Scientist: Which surface of the N-terminal acetyltransferase NatA does this nanobody cover?

The target sequence is: MNIRCARPEDLMNMQHCNLLCLPENYQMKYYFYHGLSWPQLSYVAEDEDGKIVGYVLAKMEEDPEDQVPHGHITSLAVKRSHRRLGLAQKLMDQASRAMVECFDAQYVSLHVRKSNRAALHLYTNTLKFSISEIEPKYYADGEDAYAMRRVLKDFKDKSTKDTPSVKAIKDTPGKKDKSKKDGDTSKEKTDTTNKETRES

The starting binder is: EVQLQESGGGLVQAGGSLRLSCAASGSLRKFAVLGWYRQAPGKQREVVAVILVNDITKYVDSVKGRFTISRDNAKNTVYLQMNSLKPEDTAVYYCNVVYKNRPGAEEWGKGTLVTVSS

Computed backbone of the complex, before any changes:
């Protein structure tokens, strides 16, 4: 499993991954906005065959109300077949580290539907976000959102910008058609959810 | 809700120039993508040019080198400078904006007709 910075060529496959995971549909020009404006902030997870199995789409807030530089997670998705492998956390950590290193972000924010208990659990308990605010009628259908934040001090201790020899397994890219294996018994249901970009 | 009003269309001879304007009722800083689209009679609406918040621009191939998209944040206005116009450029031109922080949310203008005579 390999996590790398997203390239412009990945944006259509990231949209496809989103459509398979969540009901909300984002326009391709919105993906281009992220990928062209902040090429450092979005990441993809690839299987051994180079297929995208998860991604994070992120940006910097351009006119922060509190005048504090911070990032925003627009969308986070992991395909059902590859969930429960810690990919959401790895993707989020890479994006958060890049926000600090490239743009001096002090925190990262996102929005989640109040009714989405699985995502709220993931963000709170695994990804260490806290609820900062409830935003009424944030989503187009009238549902409220939790605005959530995570302070990024643990990435600012610097030098931790180690390239973690994150050892990816030394796989030779199989250029063959076989992409992959199936993790069969994969439970379809998953808790990882995409986050809509409704800022406030 | 931001409203968009296009102007600057009209009749022009081939080889001529026009400048379209799209005035927004609020700040352009709220938008991730601003663009111009066109729809010729009997055809589907197609992208002409887009400009992102950091001034990255993209154009459809048929207008590269002839059209220039730009904006003026102080006047809340997006422009399309159209040079070397051809009869094939005849269409209703529409302004479009996509919000930064409301994915899927966008606004369209009502359009302005450009007719290029041979």
């Amino acid at each position: 499993m390999n996590i790398r910075c997203a390239r412009p060529e990945d944006l259509m496959n990231m949209q496809h991954c989103n459509l398979l995971c969540l009901p909300e549909n984002y326009q391709m020009k919105y993906y281009f906005y992220h990928g062209l404006s902040w090429p450092q902030l979005s990441y993809v997870a690839e299987d051994e065959d180079g297929k995208i199995v998860g991604y994070v789409l992120a940006k910097m807030e351009e006119d922060p109300e509190d005048q504090v530089p911070h990032g925003h997670i627009t969308s986070l998705a992991v395909k059902r077949s590859h969930r429960r492998l810690g990919l959401a956390q790895k993707l989020m950590d890479q994006a958060s580290r890049a926000m600090v290193e490239c743009f001096d972000a002090q925190y990262v924010s996102l929005h989640v539907r109040k009714s989405n208990r699985a995502a709220l659990h993931l963000y709170t308990n695994t990804l260490k976000f806290s609820i900062s605010e409830i935003e009424p009628k944030y989503y187009a259908d009238g549902e409220d959102a939790y605005a959530m934040r995570r302070v990024l001090k643990d990435f600012k201790d610097k030098s931790t910008k180690d390239t973690p020899s994150v050892k990816a397994i030394k796989d030779t890219p199989g250029k063959k058609d076989k992409s992959k294996k199936d993790g069969d018994t994969s439970k379809e249901k998953t808790d990882t959810t995409n986050k809509e970009t409704r800022e406030s | 809700e931001v409203q968009l009003q296009e102007s600057g269309g009209g009749l022009v001879q081939a080889g001529g120039s026009l400048r379209l304007s799209c005035a927004a009722s609020g700040s352009l800083r709220k938008f991730a993508v601003l663009g111009w689209y066109r729809q010729a009679p009997g055809k589907q609406r197609e992208v002409v040019a887009v400009i992102l918040v950091n001034d990255i621009t993209k154009y459809v191939d048929s207008v590269k080198g002839r059209f220039t998209i730009s904006r003026d944040n102080a006047k809340n206005t997006v422009y399309l400078q159209m040079n070397s116009l051809k009869p094939e450029d005849t269409a209703v031109y529409y302004c479009n904006v996509v919000y930064k922080n409301r994915p899927g949310a966008e606004e369209w203008g009502k359009g302005t007709l450009v007719t290029v005579s041979s």

Colleague: Mainly a helical patch presenting the target's Tyr26, Lys29, Tyr30, Tyr33 and Leu36, beside an acidic loop carrying Glu62 and Asp63. Numbering is sequential along each chain and follows no antibody scheme. All structures and outcomes here are computed, not measured.

Scientist: Let's compare each mutant with the best design so far, the parent sequence. Does p.Ala32Met+p.Val98Leu improve, impair or maintain binding?

Colleague: It likely impairs it. In the parent sequence, Ala32 in CDR1 rests against target Tyr30 and Tyr33, and Val98 in CDR3 against target Lys29. The mutant cannot be placed reliably. Larger side chains may crowd the helix, but neither swap is isolated.

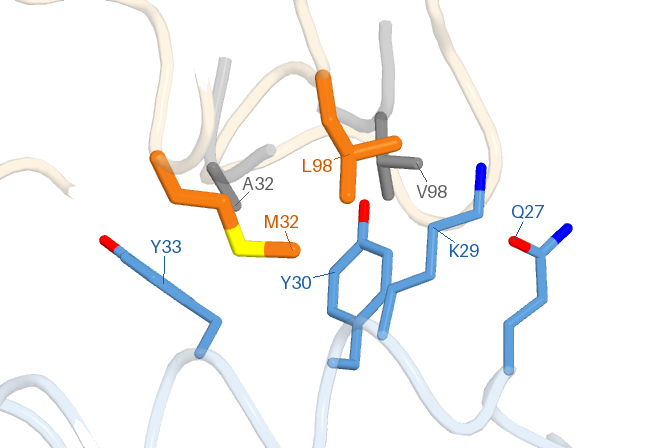
The swaps p.Ala32Met+p.Val98Leu near target Lys29, Tyr30 and Tyr33, with old side chains gray, new ones orange and target residues blue. The close-ups each come from a single predicted structure, whose polar contacts are dashed; the text counts only contacts that most of the models share.

Scientist: What does p.Ile56Val+p.Asn96Gly+p.Lys100Ser+p.Pro103Leu do to affinity?

Colleague: It lowers predicted affinity, leaving no dependable pose. Originally, the binder's Ile56 touches target Leu36, its Asn96 hydrogen-bonds to target Lys29, its Lys100 forms salt bridges with the acidic loop, and its Pro103 meets target Tyr26 and Tyr30. Losing any of these could matter.

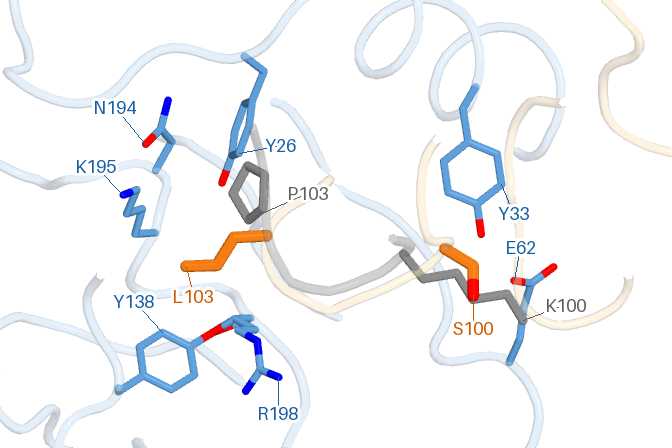
The swaps p.Lys100Ser+p.Pro103Leu with target Tyr26, Tyr33 and Glu62.

Scientist: Would you expect p.Ala32Lys to help the binder engage?

Colleague: No, it should hinder engagement, and the predicted placement becomes uncertain. Alanine's methyl group fits against target Tyr30 and Tyr33, where a long, charged side chain probably lacks room.

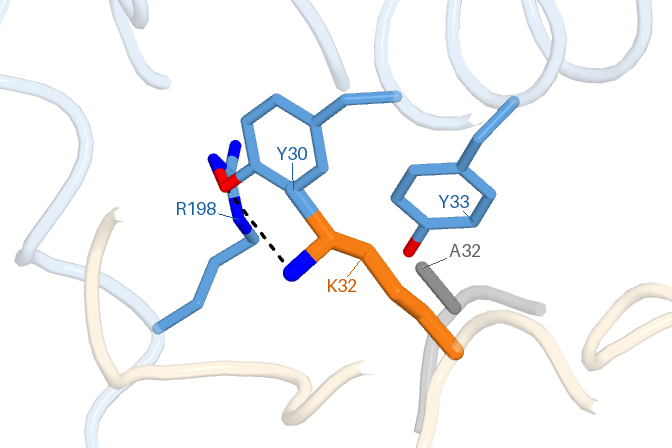
The swap p.Ala32Lys with target Tyr30 and Tyr33.

Scientist: Is binding lower or higher after p.Val33Ile+p.Tyr99Trp?

Colleague: Lower, by prediction. Binder Val33 in CDR1 leans on target Lys29, while Tyr99 in CDR3 only grazes target Tyr30. Both swaps add bulk, but without a trustworthy pose the contacts cannot explain the loss.

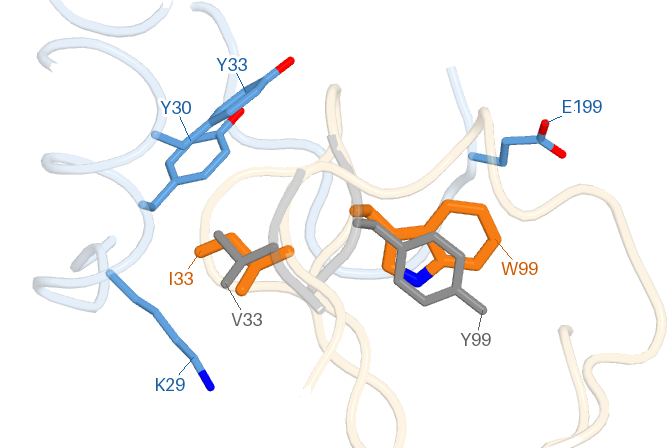
The swaps p.Val33Ile+p.Tyr99Trp with target Lys29, Tyr30 and Tyr33.

Scientist: Does p.Leu52Tyr+p.Asn101Arg improve complementarity?

Colleague: Yes, predicted binding improves, and this becomes the parent sequence. In a shifted pose, Tyr52 in CDR2 keeps leucine's contacts with target Tyr33 and Leu36 and also reaches Phe32. In CDR3, position 101 trades a hydrogen bond to target Lys59 for a glancing contact with target Tyr30, which binder Pro103 no longer lies against. The broad ring may suit this aromatic patch, though the swaps cannot be credited separately.

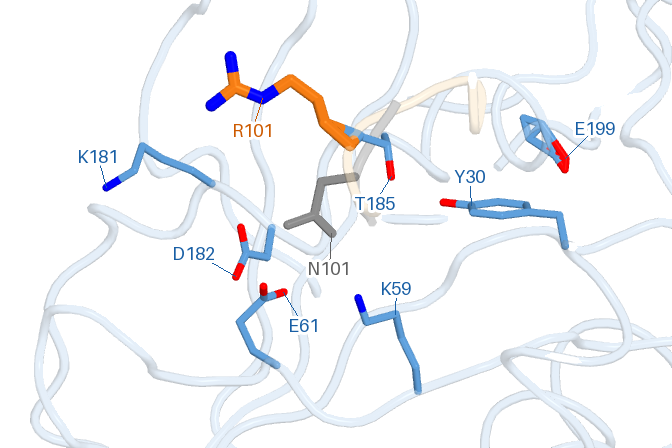
The swap p.Asn101Arg with target Tyr30 and Lys59.

Scientist: Would p.Val98Ile disrupt binding?

Colleague: No, modelled binding looks undisturbed. Both branched hydrocarbons lie against target Lys29, so the extra carbon seems tolerated without adding anything. The parent sequence keeps valine.

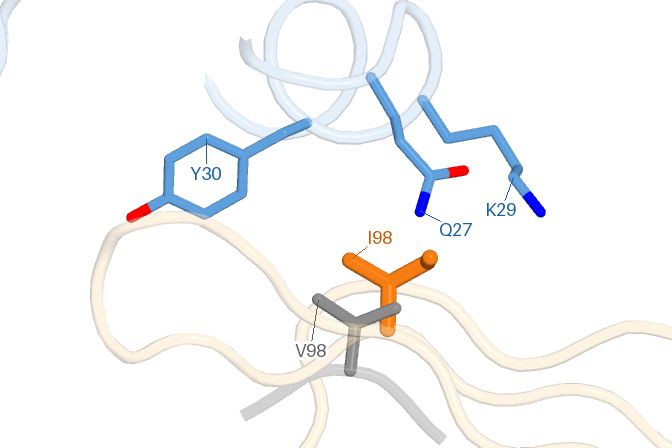
The swap p.Val98Ile with target Gln27, Lys29 and Tyr30.

Scientist: Estimate whether p.Pro103Phe improves, impairs or maintains binding.

Colleague: It likely impairs it. The pose shifts, and this CDR3 position leaves target Tyr26 for the target's loop residues Tyr138 and Tyr139. Proline's rigidity may help shape CDR3 in this sequence, but the contacts alone don't settle why.

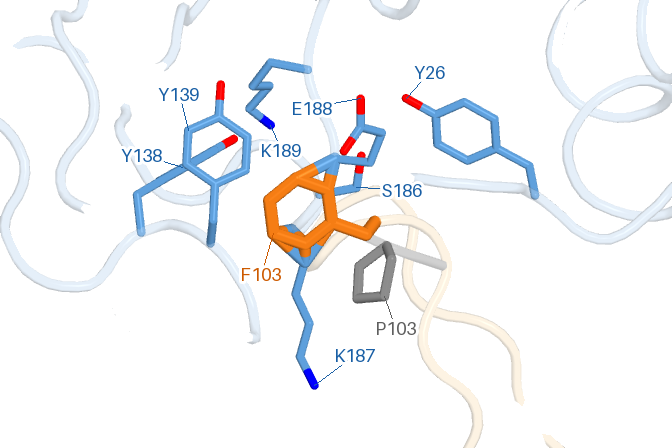
The swap p.Pro103Phe with target Tyr26, Tyr138 and Tyr139.

Scientist: Tell me what p.Val53Ser does to affinity.

Colleague: It raises predicted affinity and joins the parent sequence. Valine in CDR2 presses against target Tyr33 and Glu62, whereas serine, in an adjusted pose, hydrogen-bonds to that glutamate. A hydroxyl is plausibly a better neighbor for a carboxylate than a hydrocarbon is.

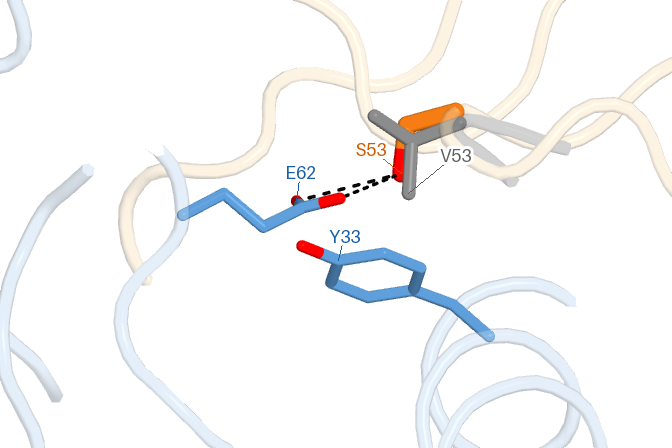
The swap p.Val53Ser with target Tyr33 and Glu62, the old binder overlaid on the new pose.

Scientist: Would you expect p.Gly104Tyr to help engagement?

Colleague: No, it is predicted to hinder it greatly. Glycine in CDR3 just brushes target Tyr30, while tyrosine settles against target Tyr26 and Ala140. As the pose moves, binder Ala32 gains contact with target Tyr30, but binder Arg102 loses its backbone hydrogen bond there and its packing against target Tyr26. In this sequence, the ring seems to force an unfavorable rearrangement.

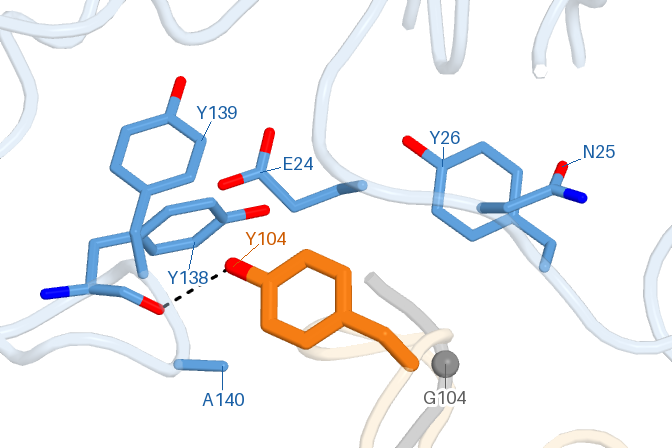
The swap p.Gly104Tyr with target Tyr26 and Ala140, the old binder overlaid on the new pose.

Scientist: Is binding lower or higher after p.Pro103Thr+p.Gly104Ala?

Colleague: Much lower, as modelled. Threonine keeps proline's contact with target Tyr26 and adds Tyr30 and Glu196, hydrogen-bonding to the latter's backbone. Alanine skims target Tyr26 instead of Tyr30. The pose shifts, and binder Arg102 loses the same two interactions. Replacing proline and glycine may reshape CDR3 at a cost the new contacts don't repay.

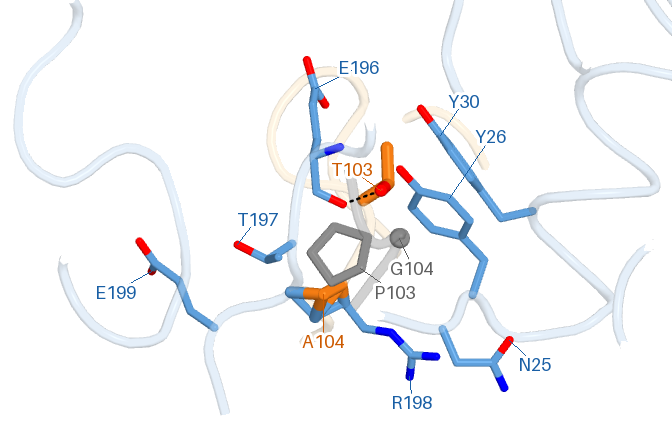
The swaps p.Pro103Thr+p.Gly104Ala with target Tyr26, Tyr30 and Glu196.

Scientist: Does p.Tyr52Lys+p.Glu106Pro improve complementarity?

Colleague: No, predicted binding worsens sharply, with no credible pose. The binder gives up both the ring covering target Phe32, Tyr33 and Leu36 and the CDR3 glutamate that pairs with target Lys29 and hydrogen-bonds to Gln27. Either loss could be responsible.

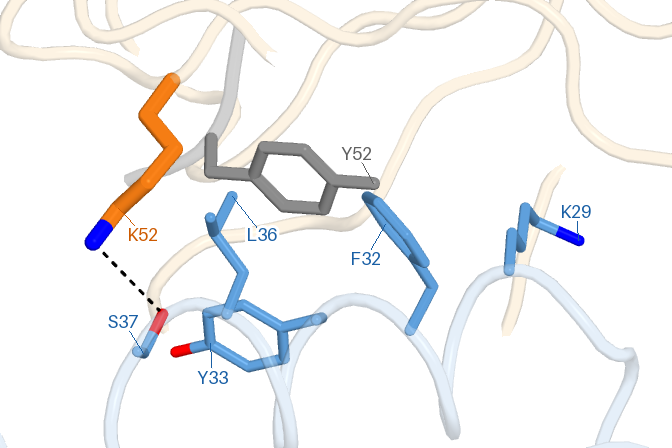
The swap p.Tyr52Lys with target Phe32, Tyr33 and Leu36.

Scientist: Would p.Val98Asp disrupt binding?

Colleague: Yes, severely, in the prediction. Aspartate keeps the contact with target Lys29 and even adds a salt bridge. In the altered pose, binder Arg101 pairs with target Glu61 and binder Pro103 meets target Tyr30, but binder Arg102 loses its hold on target Tyr26 and Tyr30. Since valine and isoleucine both fit, stripping water from a carboxylate here may cost more than the bridge returns.

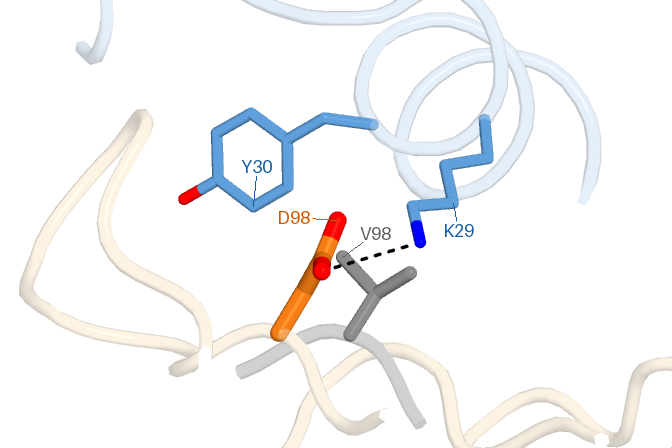
The swap p.Val98Asp with target Lys29 and Tyr30.

Scientist: Does p.Ala32Val+p.Arg101Ala+p.Arg102Tyr+p.Pro103Leu improve, impair or maintain binding?

Colleague: It likely impairs it badly, and no clear pose emerges. In the parent sequence, Ala32 touches target Tyr33, binder Arg101 pairs with target Glu199, and binder Arg102 and Pro103 share target Tyr26, the arginine also reaching target Tyr139. Too much changes to single out a cause.

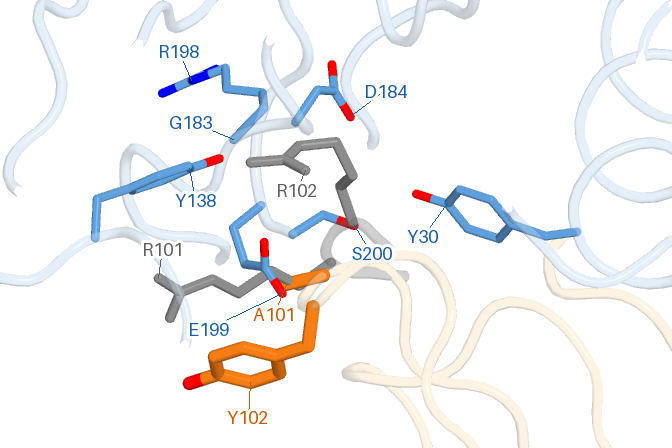
The swaps p.Arg101Ala+p.Arg102Tyr with target Tyr30, Tyr138 and Glu199, the mutant overlaid on the earlier pose.

Scientist: What does p.Val33Ile+p.Asn54Thr+p.Lys58Arg+p.Gly104Tyr do to affinity?

Colleague: It raises computed affinity, and all four swaps enter the parent sequence. Isoleucine nestles against target Lys29 and Tyr33, which valine by now hardly reaches. In CDR2, threonine keeps asparagine's contact with target Ser37, adds a hydrogen bond to it and meets target Trp38. Arginine, like lysine, lies on target Leu36. Binder Tyr104 now sits against target Tyr30.

As the pose shifts, binder Tyr37 gains packing against target Lys29, binder Glu106 meets target Tyr26, and binder Ser53 hydrogen-bonds to target Tyr33. Binder Ile56 slips off target Leu36, and binder Arg102 again releases target Tyr26 and Tyr30, so those contacts appear dispensable. Since p.Gly104Tyr alone fares so poorly, its effect evidently depends on the accompanying swaps.

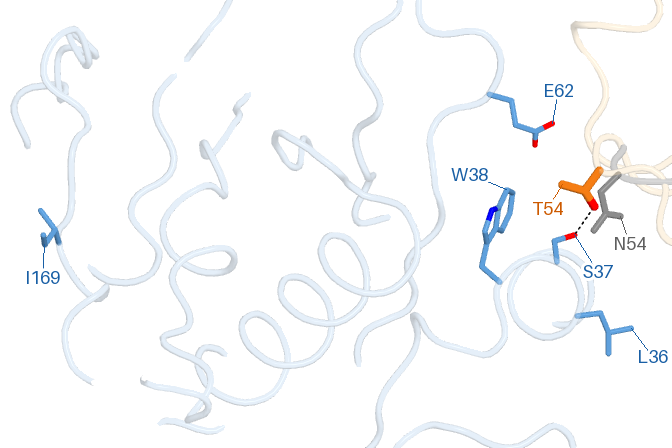
The swap p.Asn54Thr with target Ser37 and Trp38.

Scientist: Would you expect p.Tyr52Asn to help engagement?

Colleague: No, it should hinder it greatly, leaving no reliable predicted pose. This swap isolates the ring lying on target Tyr33 and Leu36. A short polar amide probably cannot replace that hydrophobic cover.

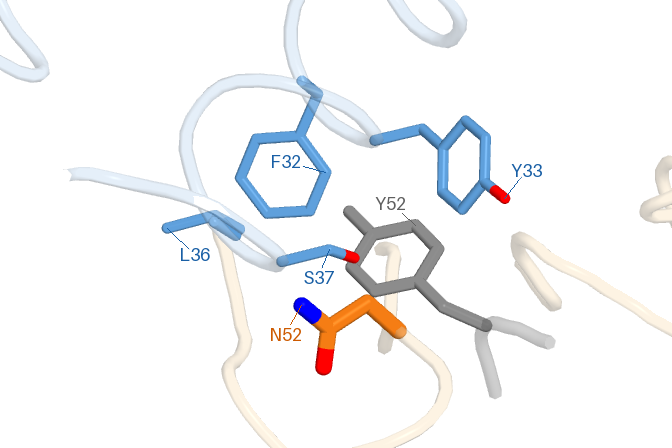
The swap p.Tyr52Asn with target Phe32, Tyr33 and Leu36.

Scientist: Is binding lower or higher after p.Ala32Pro+p.Tyr52Arg+p.Tyr99Arg+p.Arg102Lys?

Colleague: Far lower, by prediction, and the placement is unresolved. Beforehand, binder Ala32 meets target Tyr30 and Tyr33, binder Tyr99 grazes target Tyr30, and binder Arg102 rests on target Tyr139. Removing the binder's Tyr52 ring is a plausible cause, but the other swaps may contribute.

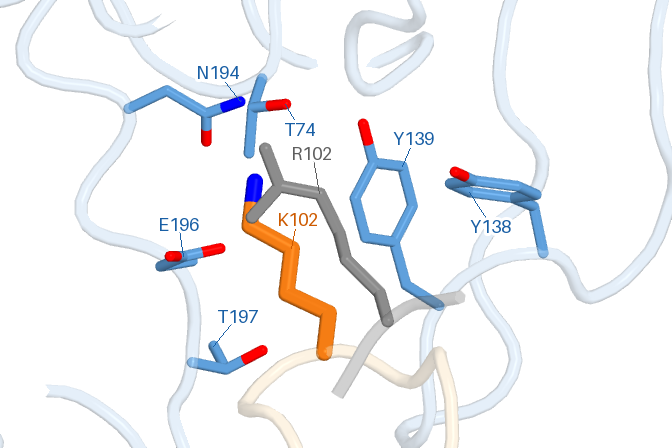
The swap p.Arg102Lys with target Tyr138 and Tyr139, the mutant overlaid on the earlier pose.

Scientist: Does p.Arg29Phe+p.Ile56Tyr improve complementarity?

Colleague: No, modelled binding is much worse, without a convincing pose. Phenylalanine cannot keep the salt bridge from Arg29 in CDR1 to target Asp63. Tyrosine might also crowd target Leu36 and Ser37, which binder Ile56 only skims. The effects cannot be separated.

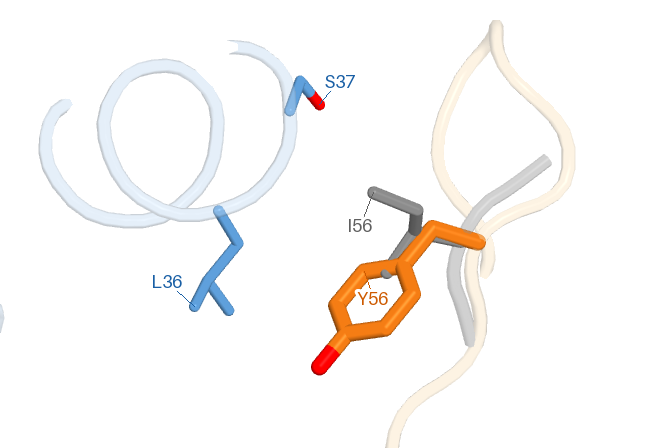
The swap p.Ile56Tyr with target Leu36 and Ser37, the mutant overlaid on the earlier pose.

Scientist: Would p.Arg102Lys+p.Pro103Trp disrupt binding?

Colleague: No, predicted binding looks undisturbed, and the parent sequence stays. Lysine trades arginine's contact with target Tyr139 for packing and a backbone hydrogen bond with target Glu199. Tryptophan reaches target Glu24 and Ala140, whereas proline merely brushes target Tyr26. Elsewhere, the shifted binder gains packing at target Leu36 and Gln27 and loses some at Lys29 and Tyr26, so the changes may cancel.

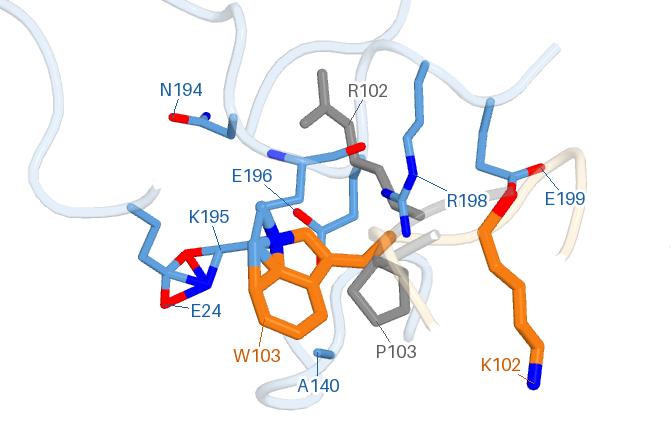
The swaps p.Arg102Lys+p.Pro103Trp with target Glu24, Ala140 and Glu199.

Scientist: Which design is best overall?

Colleague: The one carrying p.Val33Ile+p.Leu52Tyr+p.Val53Ser+p.Asn54Thr+p.Lys58Arg+p.Asn101Arg+p.Gly104Tyr. It is predicted to bind far better than the start, with a confidently modelled interface.

Its sequence is: EVQLQESGGGLVQAGGSLRLSCAASGSLRKFAILGWYRQAPGKQREVVAVIYSTDITRYVDSVKGRFTISRDNAKNTVYLQMNSLKPEDTAVYYCNVVYKRRPYAEEWGKGTLVTVSS

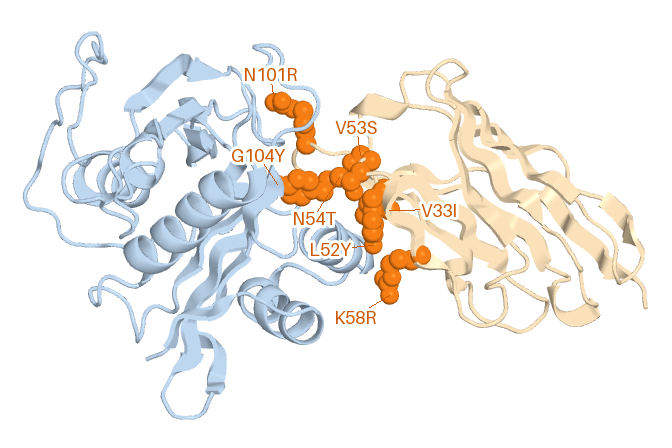
The whole final complex, target pale blue and binder pale orange, with side chains that differ from the start as orange spheres.

Scientist: So what does this target want from a binder?

Colleague: The predictions favor close hydrophobic cover of its helix. The binder's Tyr52 is the clearest case, lying over target Tyr33 and Leu36, alongside a small alanine at binder position 32 and branched hydrocarbons at 33 and 98. Small hydroxyl side chains at binder positions 53 and 54 suit target Glu62 and Ser37, though only the serine is tested alone.

The favored design also keeps its polar partners: binder Arg29 and Lys100 for the acidic loop, and binder Tyr37, Asn96 and Glu106 for target Lys29. On the binder, the predictions argue against bulk at 32, a small polar residue at 52 and a negative charge at 98, even when it forms a salt bridge. Aromatic rings at 103 and 104 fare poorly as single swaps and are tolerated only alongside other changes.